Scientist: The target is a DUF3211 domain-containing protein from Acidianus, and the site is a set of strands with their adjoining loops. The binder is a helical minibinder of 63 residues.

Target: MKEVQLNVKHEVEVVLELFSDPDFALPRIIPGYESHTGKDTFQVIGVLGLYPYIMEGRVFKGSVIKYVFRMIDGLKGAGNIEISSIENSIKFLVDYEGDSKSMFESSFEKGIKKLSKSINEDIRLERIKRKI

Starting binder: NEEEELIRRIMEEFIKIVKENPGMSIEEKLKALLRLALRKGLRDPRVIYKLLKFARDVLLAQQ

Modelled complex:
Amino acid sequence: MKEVQLNVKHEVEVVLELFSDPDFALPRIIPGYESHTGKDTFQVIGVLGLYPYIMEGRVFKGSVIKYVFRMIDGLKGAGNIEISSIENSIKFLVDYEGDSKSMFESSFEKGIKKLSKSINEDIRLERIKRKI
Amino acid sequence: NEEEELIRRIMEEFIKIVKENPGMSIEEKLKALLRLALRKGLRDPRVIYKLLKFARDVLLAQQ
């Protein structure tokens, strides 16, 4: 399990709403993400390290947003990502169980830290697109 | 069939990319293949996964 926080320059409620949408969240939070299909139930295809994979999962939307998933091809494992707010930040918790736990969780942490460079512009553009 | 011909064209272009970019890591090559496959219209995730697995195995054998 790893915890990482992301500072944002937008209202945390708006940011959480965006992260509850798999179309916004999956490309930004799933290590090795390249493409997905579906909505609240989804399938991701990606490459992490030397491992191509297919992941299936779903999102549970509430005061805490929870992505629950399993690998159906490639990597072996299952996990979840919880997304919540703390003060002016977004808190991410990743818990992955499988052969590549350390690689998955480290890649997740690095990916969230990298988001800080682009996330505020991403949110700005998405708010314009969605008129929120 | 049309899918087999599409896969053949994808692999021909992928081989060219690899030859023209010798500094790419295996991970970078696999991501490039995945993006190429999607761009060329391959849609079935299982077919894409099998293609990537095959390419990974070939690339690892060449090390």

Colleague: All structures and outcomes here are computed rather than measured, reflecting how a model judges each predicted interface. Each mutant is built on and compared with the baseline, the best design so far.

Scientist: Binder I26, on helix 2, rests against target L50. Would the binder bind better or worse after I26Y?

Colleague: Far worse, by prediction. Tyrosine still meets L50, and the binder even gains contacts elsewhere, so the contacts don't explain the drop.

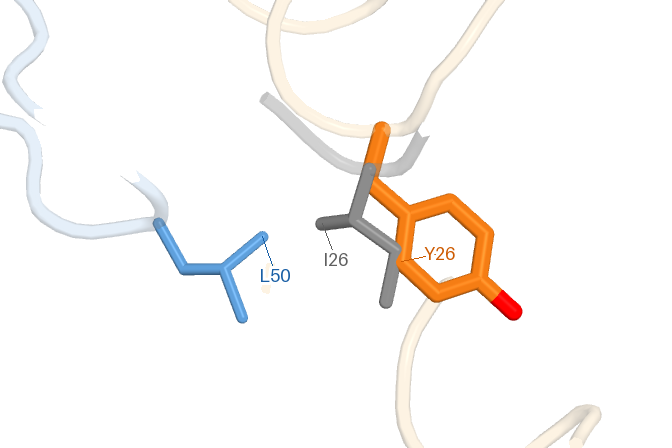
I26Y beside target L50, with the old side chain gray, the new one orange and target residues blue. Only one of the repeated predictions is pictured each time, with dashes for its possible hydrogen bonds; the text counts only contacts that most of the models share.

Scientist: Binder K31 lies against target V47. Would K31N likely compromise the binder's hold?

Colleague: Yes, the predicted hold weakens. Asparagine hardly reaches V47, and binder Y49 loses target Y53. The shorter, polar side chain probably cannot replace lysine's long carbon stem.

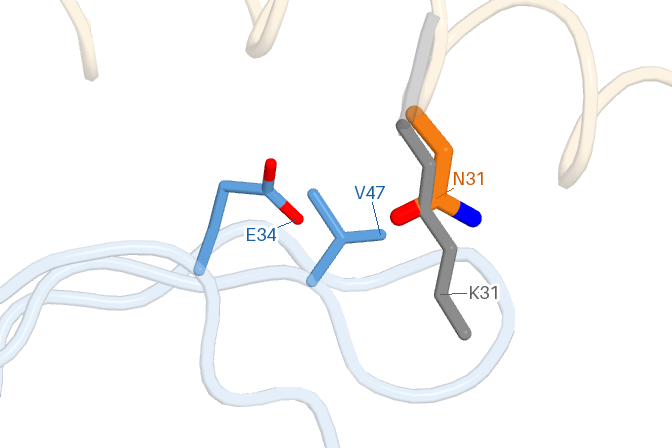
K31N with target E34 and V47.

Scientist: Binder E27 sits against target G49 and hydrogen-bonds to its backbone. Is E27V predicted to be the better binder?

Colleague: No, predicted worse. Valine still touches G49, but its side chain cannot hydrogen-bond. That loss may outweigh a new bond from binder R56 to the target's L50 backbone.

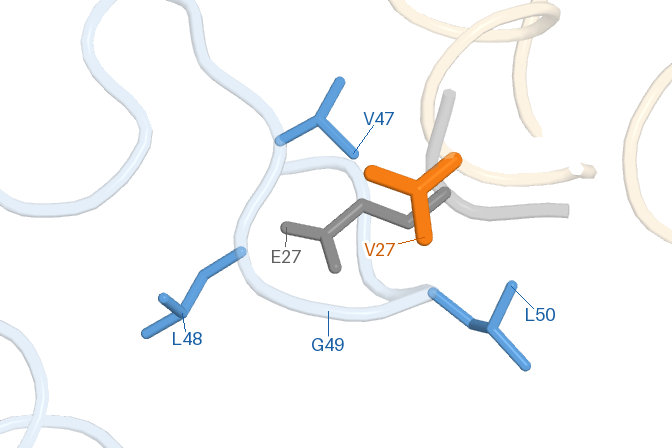
E27V with target V47, L48, G49 and L50.

Scientist: On helix 3, binder R46 forms a salt bridge with target D73. Is the effect of R46F on affinity positive, negative, or null?

Colleague: About null in the prediction, so arginine stays. Phenylalanine lies against target I54 and I72, and this hydrophobic contact may offset the lost charge pair.

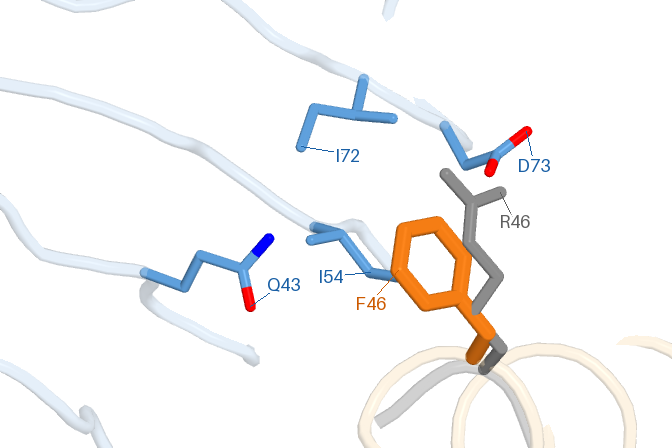
R46F with target Q43, I54, I72 and D73.

Scientist: Back at binder E27, with its bond to the target's G49 backbone, how would you rate E27L?

Colleague: Harmful to predicted binding. Leucine settles on target V47, while binder K31 loses V47 and binder L34 loses target G46. As with valine, the missing hydrogen bond is a plausible cause.

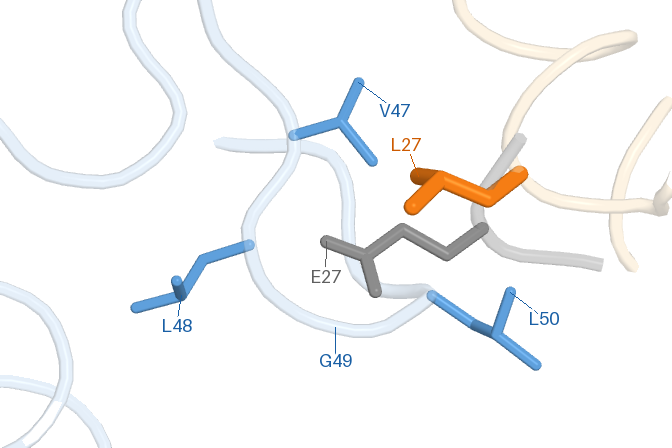
E27L with target V47, L48, G49 and L50.

Scientist: E27D+R35Y changes both that bond partner and binder R35, which forms a salt bridge with target E34. Would binding be better or worse?

Colleague: Far worse, as modelled. The binder cannot be placed reliably, so its new contacts are unknown. Disturbing both polar links may be responsible, but neither edit can be blamed alone.

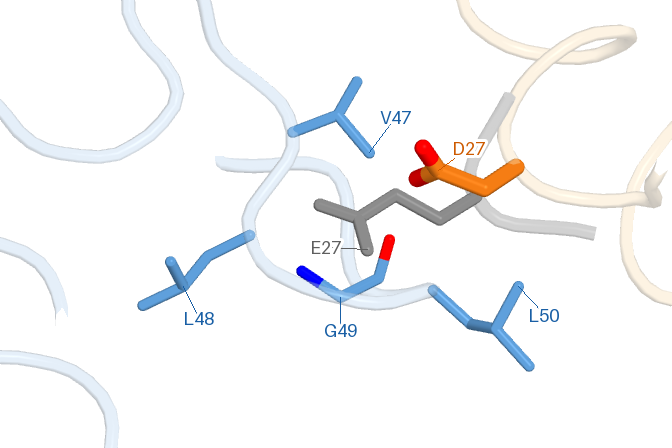
E27D with target V47, L48, G49 and L50.

Scientist: Binder Y49 covers target P52, Y53, I54, D73 and G74, hydrogen-bonding to the G74 backbone, and binder R56 touches target L50. Would Y49E+R56K compromise the hold?

Colleague: Yes, severely, the prediction suggests, and no dependable arrangement emerges. Trading a broad ring for a negative charge near target D73 could be costly, though the two edits aren't separated.

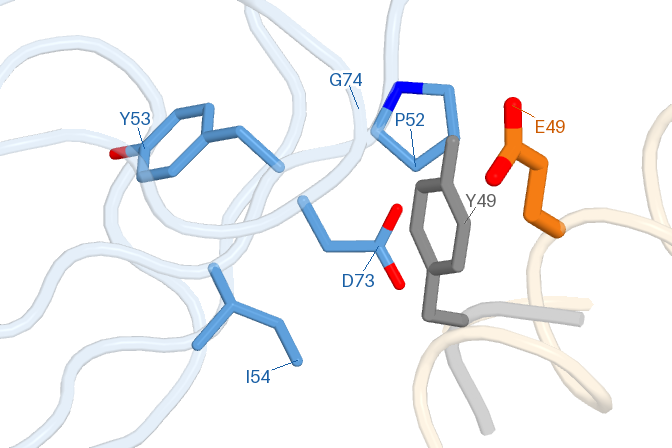
Y49E with target P52, Y53, I54, D73 and G74.

Scientist: Binder A55 has no consistent target contact, and binder L60 only grazes target L50. Is A55V+L60I predicted to be the better binder?

Colleague: Yes, predicted better, and both edits enter the baseline. Neither new residue steadily touches the target. Binder R56 gains a hydrogen bond to the target's L50 backbone, but that also appears in weaker mutants. The pair might subtly adjust how helix 3 sits; the contacts don't settle it.

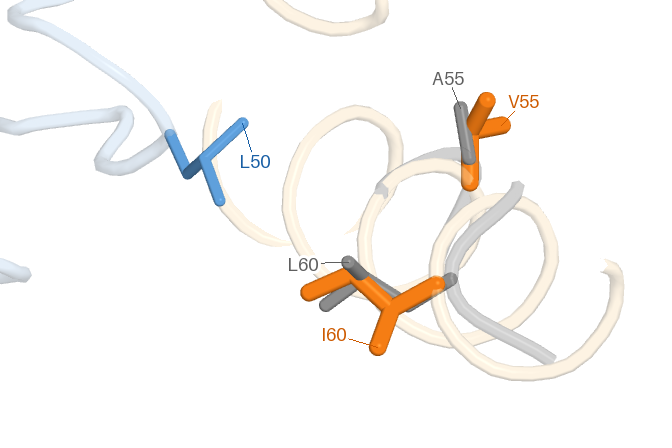
A55V+L60I with target L50.

Scientist: Binder K31 still leans on target V47. Is the effect of K31M on affinity positive, negative, or null?

Colleague: Strongly negative, as computed. Methionine only brushes target G32, E34 and V47, and binder E27 loses its bond to target G49. Since asparagine also does poorly, lysine's reach and charge may both matter.

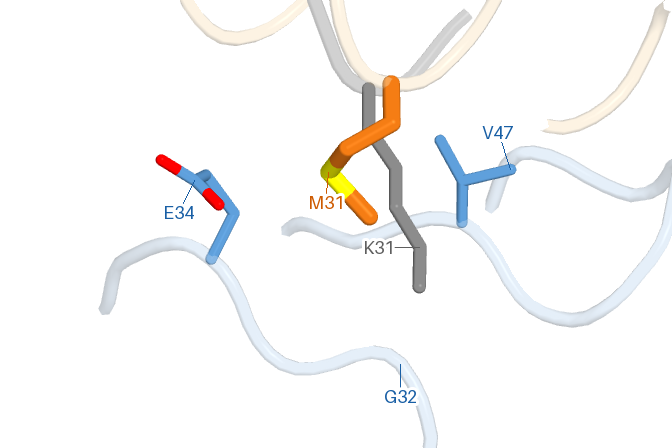
K31M with target G32, E34 and V47.

Scientist: Binder K53 makes only glancing contact with target P52. Rate K53V for binding.

Colleague: Beneficial, by prediction, so it joins the baseline. Valine also just skims P52, while binder R56 now rests against target L50. The benefit may be indirect, through the positioning of that arginine.

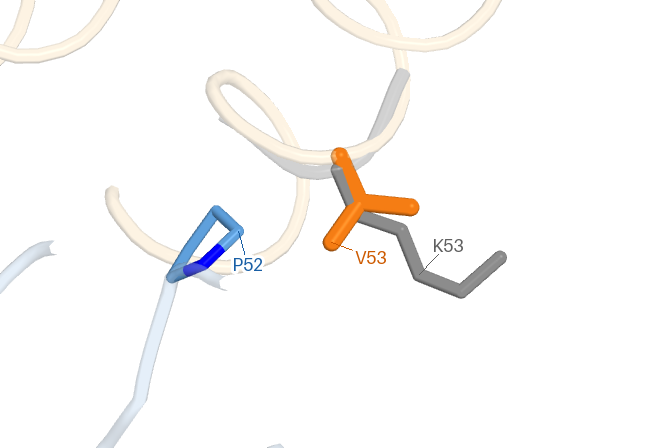
K53V with target P52.

Scientist: Binder F54 makes no lasting contact with the target. Would binding be better or worse after F54E?

Colleague: Neither, it is expected to be similar, and the baseline keeps phenylalanine. Glutamate doesn't engage the target either, which probably explains the indifference.

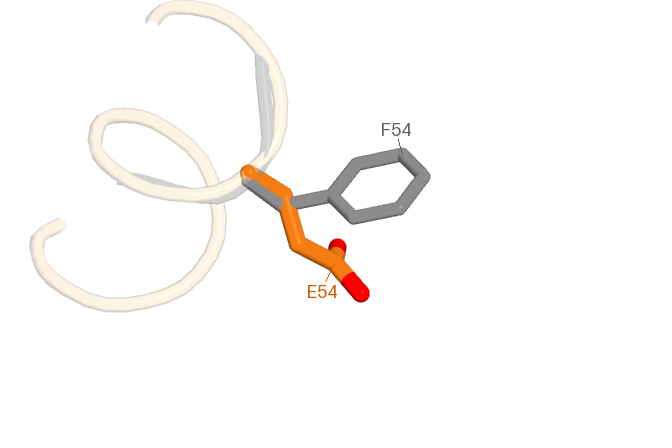
F54E, with no target residue near enough to draw.

Scientist: Binder L30 nestles against target V47 and L50, while binder R35 pairs with target E34. Would L30K+R35N likely compromise the hold?

Colleague: Yes, the modelled hold is far weaker. The binder shifts, and its K30 forms a salt bridge and backbone hydrogen bond with target E34, while its N35 scarcely reaches target T37. Binder I26 and E27 let go of the target's G49 and L50 loop. Perhaps relocating the positive charge pulls helix 2 away, though neither edit is isolated.

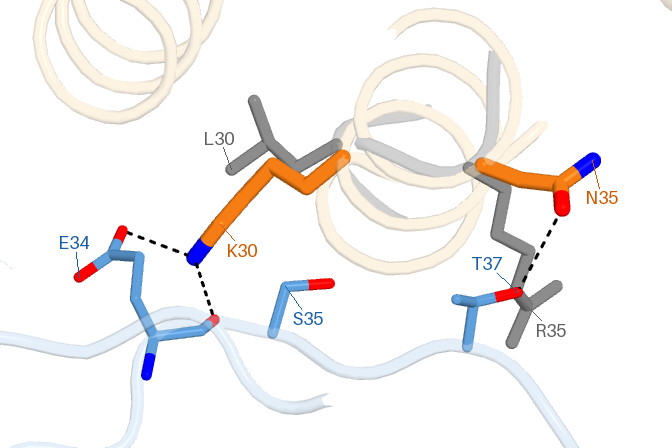
L30K+R35N with target E34, S35 and T37, the old binder laid onto the new pose.

Scientist: Binder P45, on helix 3, touches target I54. Is P45F predicted to be the better binder?

Colleague: Yes, predicted better, and it is carried forward. Phenylalanine keeps I54 and also reaches target S35, H36, T37, Q43, V44 and I45. Its ring probably covers strand surface that the small proline leaves open.

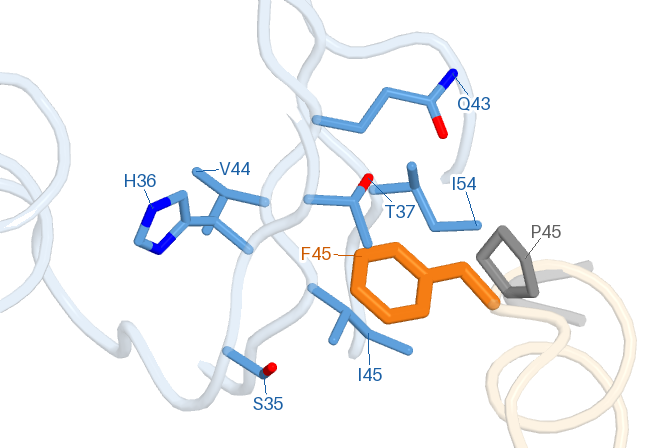
P45F with target S35, H36, T37, Q43, V44, I45 and I54.

Scientist: Binder L38 now just grazes target S35, and binder Y49 retains its broad patch and bond to target G74. Is the effect of L38Y+Y49L on affinity positive, negative, or null?

Colleague: Negative, in the prediction. Binder Y38 hydrogen-bonds to target S35, but binder F45 loses contact there. Binder L49 keeps target P52, Y53, I54 and D73 while giving up G74. Losing that backbone bond may be the cost, though either edit could contribute.

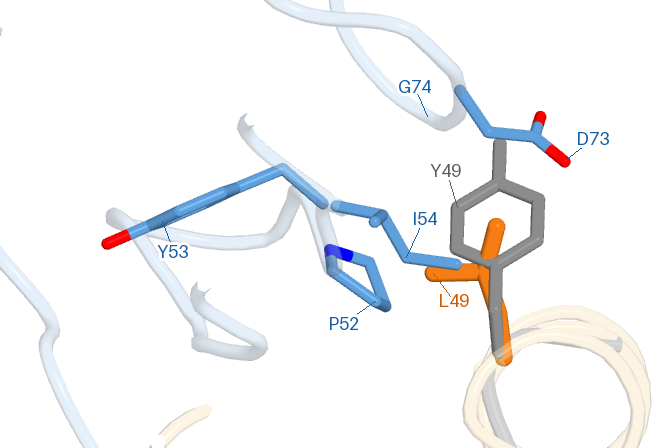
Y49L with target P52, Y53, I54, D73 and G74.

Scientist: Binder L34 lies over target E34, I45 and G46. How would you rate L34V?

Colleague: Neutral for predicted binding, so leucine stays. Valine keeps target E34 and I45 but misses G46, suggesting that this contact is dispensable.

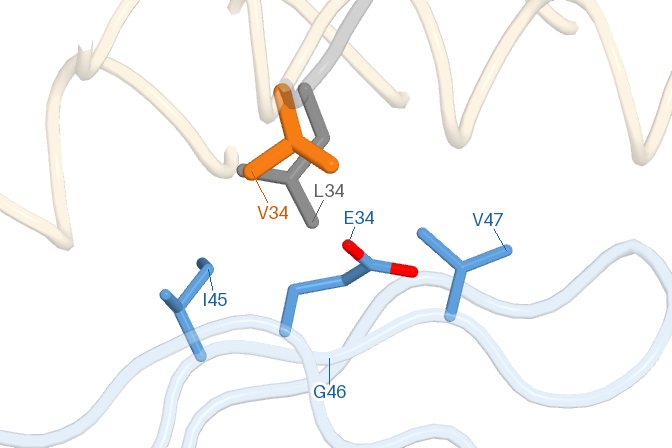
L34V with target E34, I45, G46 and V47.

Scientist: Binder E27 bonds to the target's G49 backbone, and binder V53 skims target P52. Would binding be better or worse after E27H+V53W?

Colleague: Neither, it is predicted to be similar, and the baseline stands. Histidine preserves the G49 bond and touches target V47. Tryptophan meets target Y51 and P52, bonding to the P52 backbone. However, binder R46 loses packing against target I54 and D73, as does binder R56 against target L50, so gains and losses may cancel.

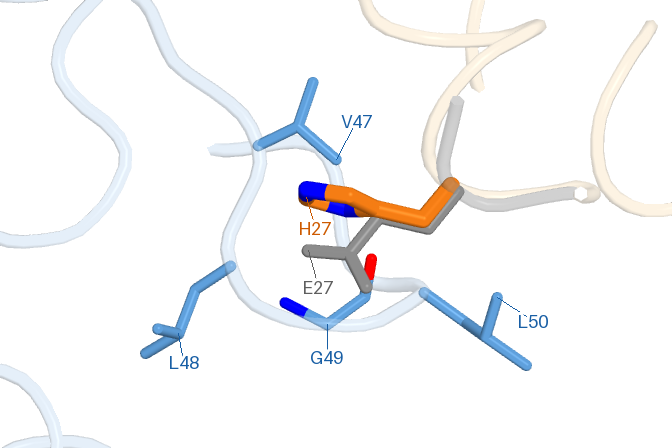
E27H with target V47, L48, G49 and L50.

Scientist: Binder I60 lightly brushes target L50 in this baseline. Would I60F likely compromise the hold?

Colleague: Yes, the expected hold is weaker. Phenylalanine finds no steady target contact, and binder R46 loses target I54 and its salt bridge with target D73. The ring might disturb the seating of helix 3, but the contacts don't show how.

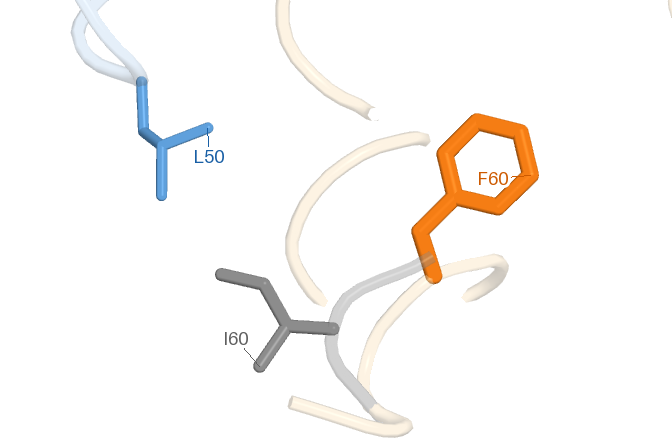
I60F with target L50.

Scientist: Which design comes out best overall?

Colleague: The one carrying P45F+K53V+A55V+L60I. It is predicted to bind far better than the start, with a confidently modelled interface.

Final binder: NEEEELIRRIMEEFIKIVKENPGMSIEEKLKALLRLALRKGLRDFRVIYKLLVFVRDVLIAQQ

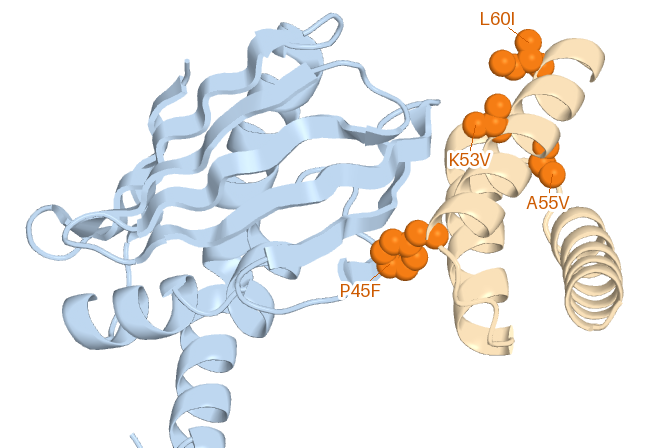
The whole final complex, with the target pale blue, the binder pale orange and side chains that differ from the start as orange spheres.

Scientist: So what does this target want from a binder?

Colleague: On binder helix 2, the predictions favor aliphatic I26 and L30 against target L50 and V47. Binder position 27 seems to need a hydrogen bond to the target's G49 backbone, which glutamate supplies, as does histidine in a paired edit. Lysine is favored at binder position 31, leucine or valine serves at 34, and R35 keeps its salt bridge with target E34.

On binder helix 3, they favor a phenylalanine ring at 45 spanning the strands and a tyrosine at 49 reaching the target's G74 backbone. Binder I48 and L52 cover target I45 and P52, though neither is varied, and binder R56 holds target L50. Binder position 46 accepts arginine or phenylalanine. At the margins, the binder does well with V53 and with V55 and I60 together.

The predictions argue against tyrosine at binder position 26, valine or leucine at 27, asparagine or methionine at 31, and phenylalanine at 60. Replacing binder L30, R35 or Y49 also looks risky, although that evidence comes only from paired edits.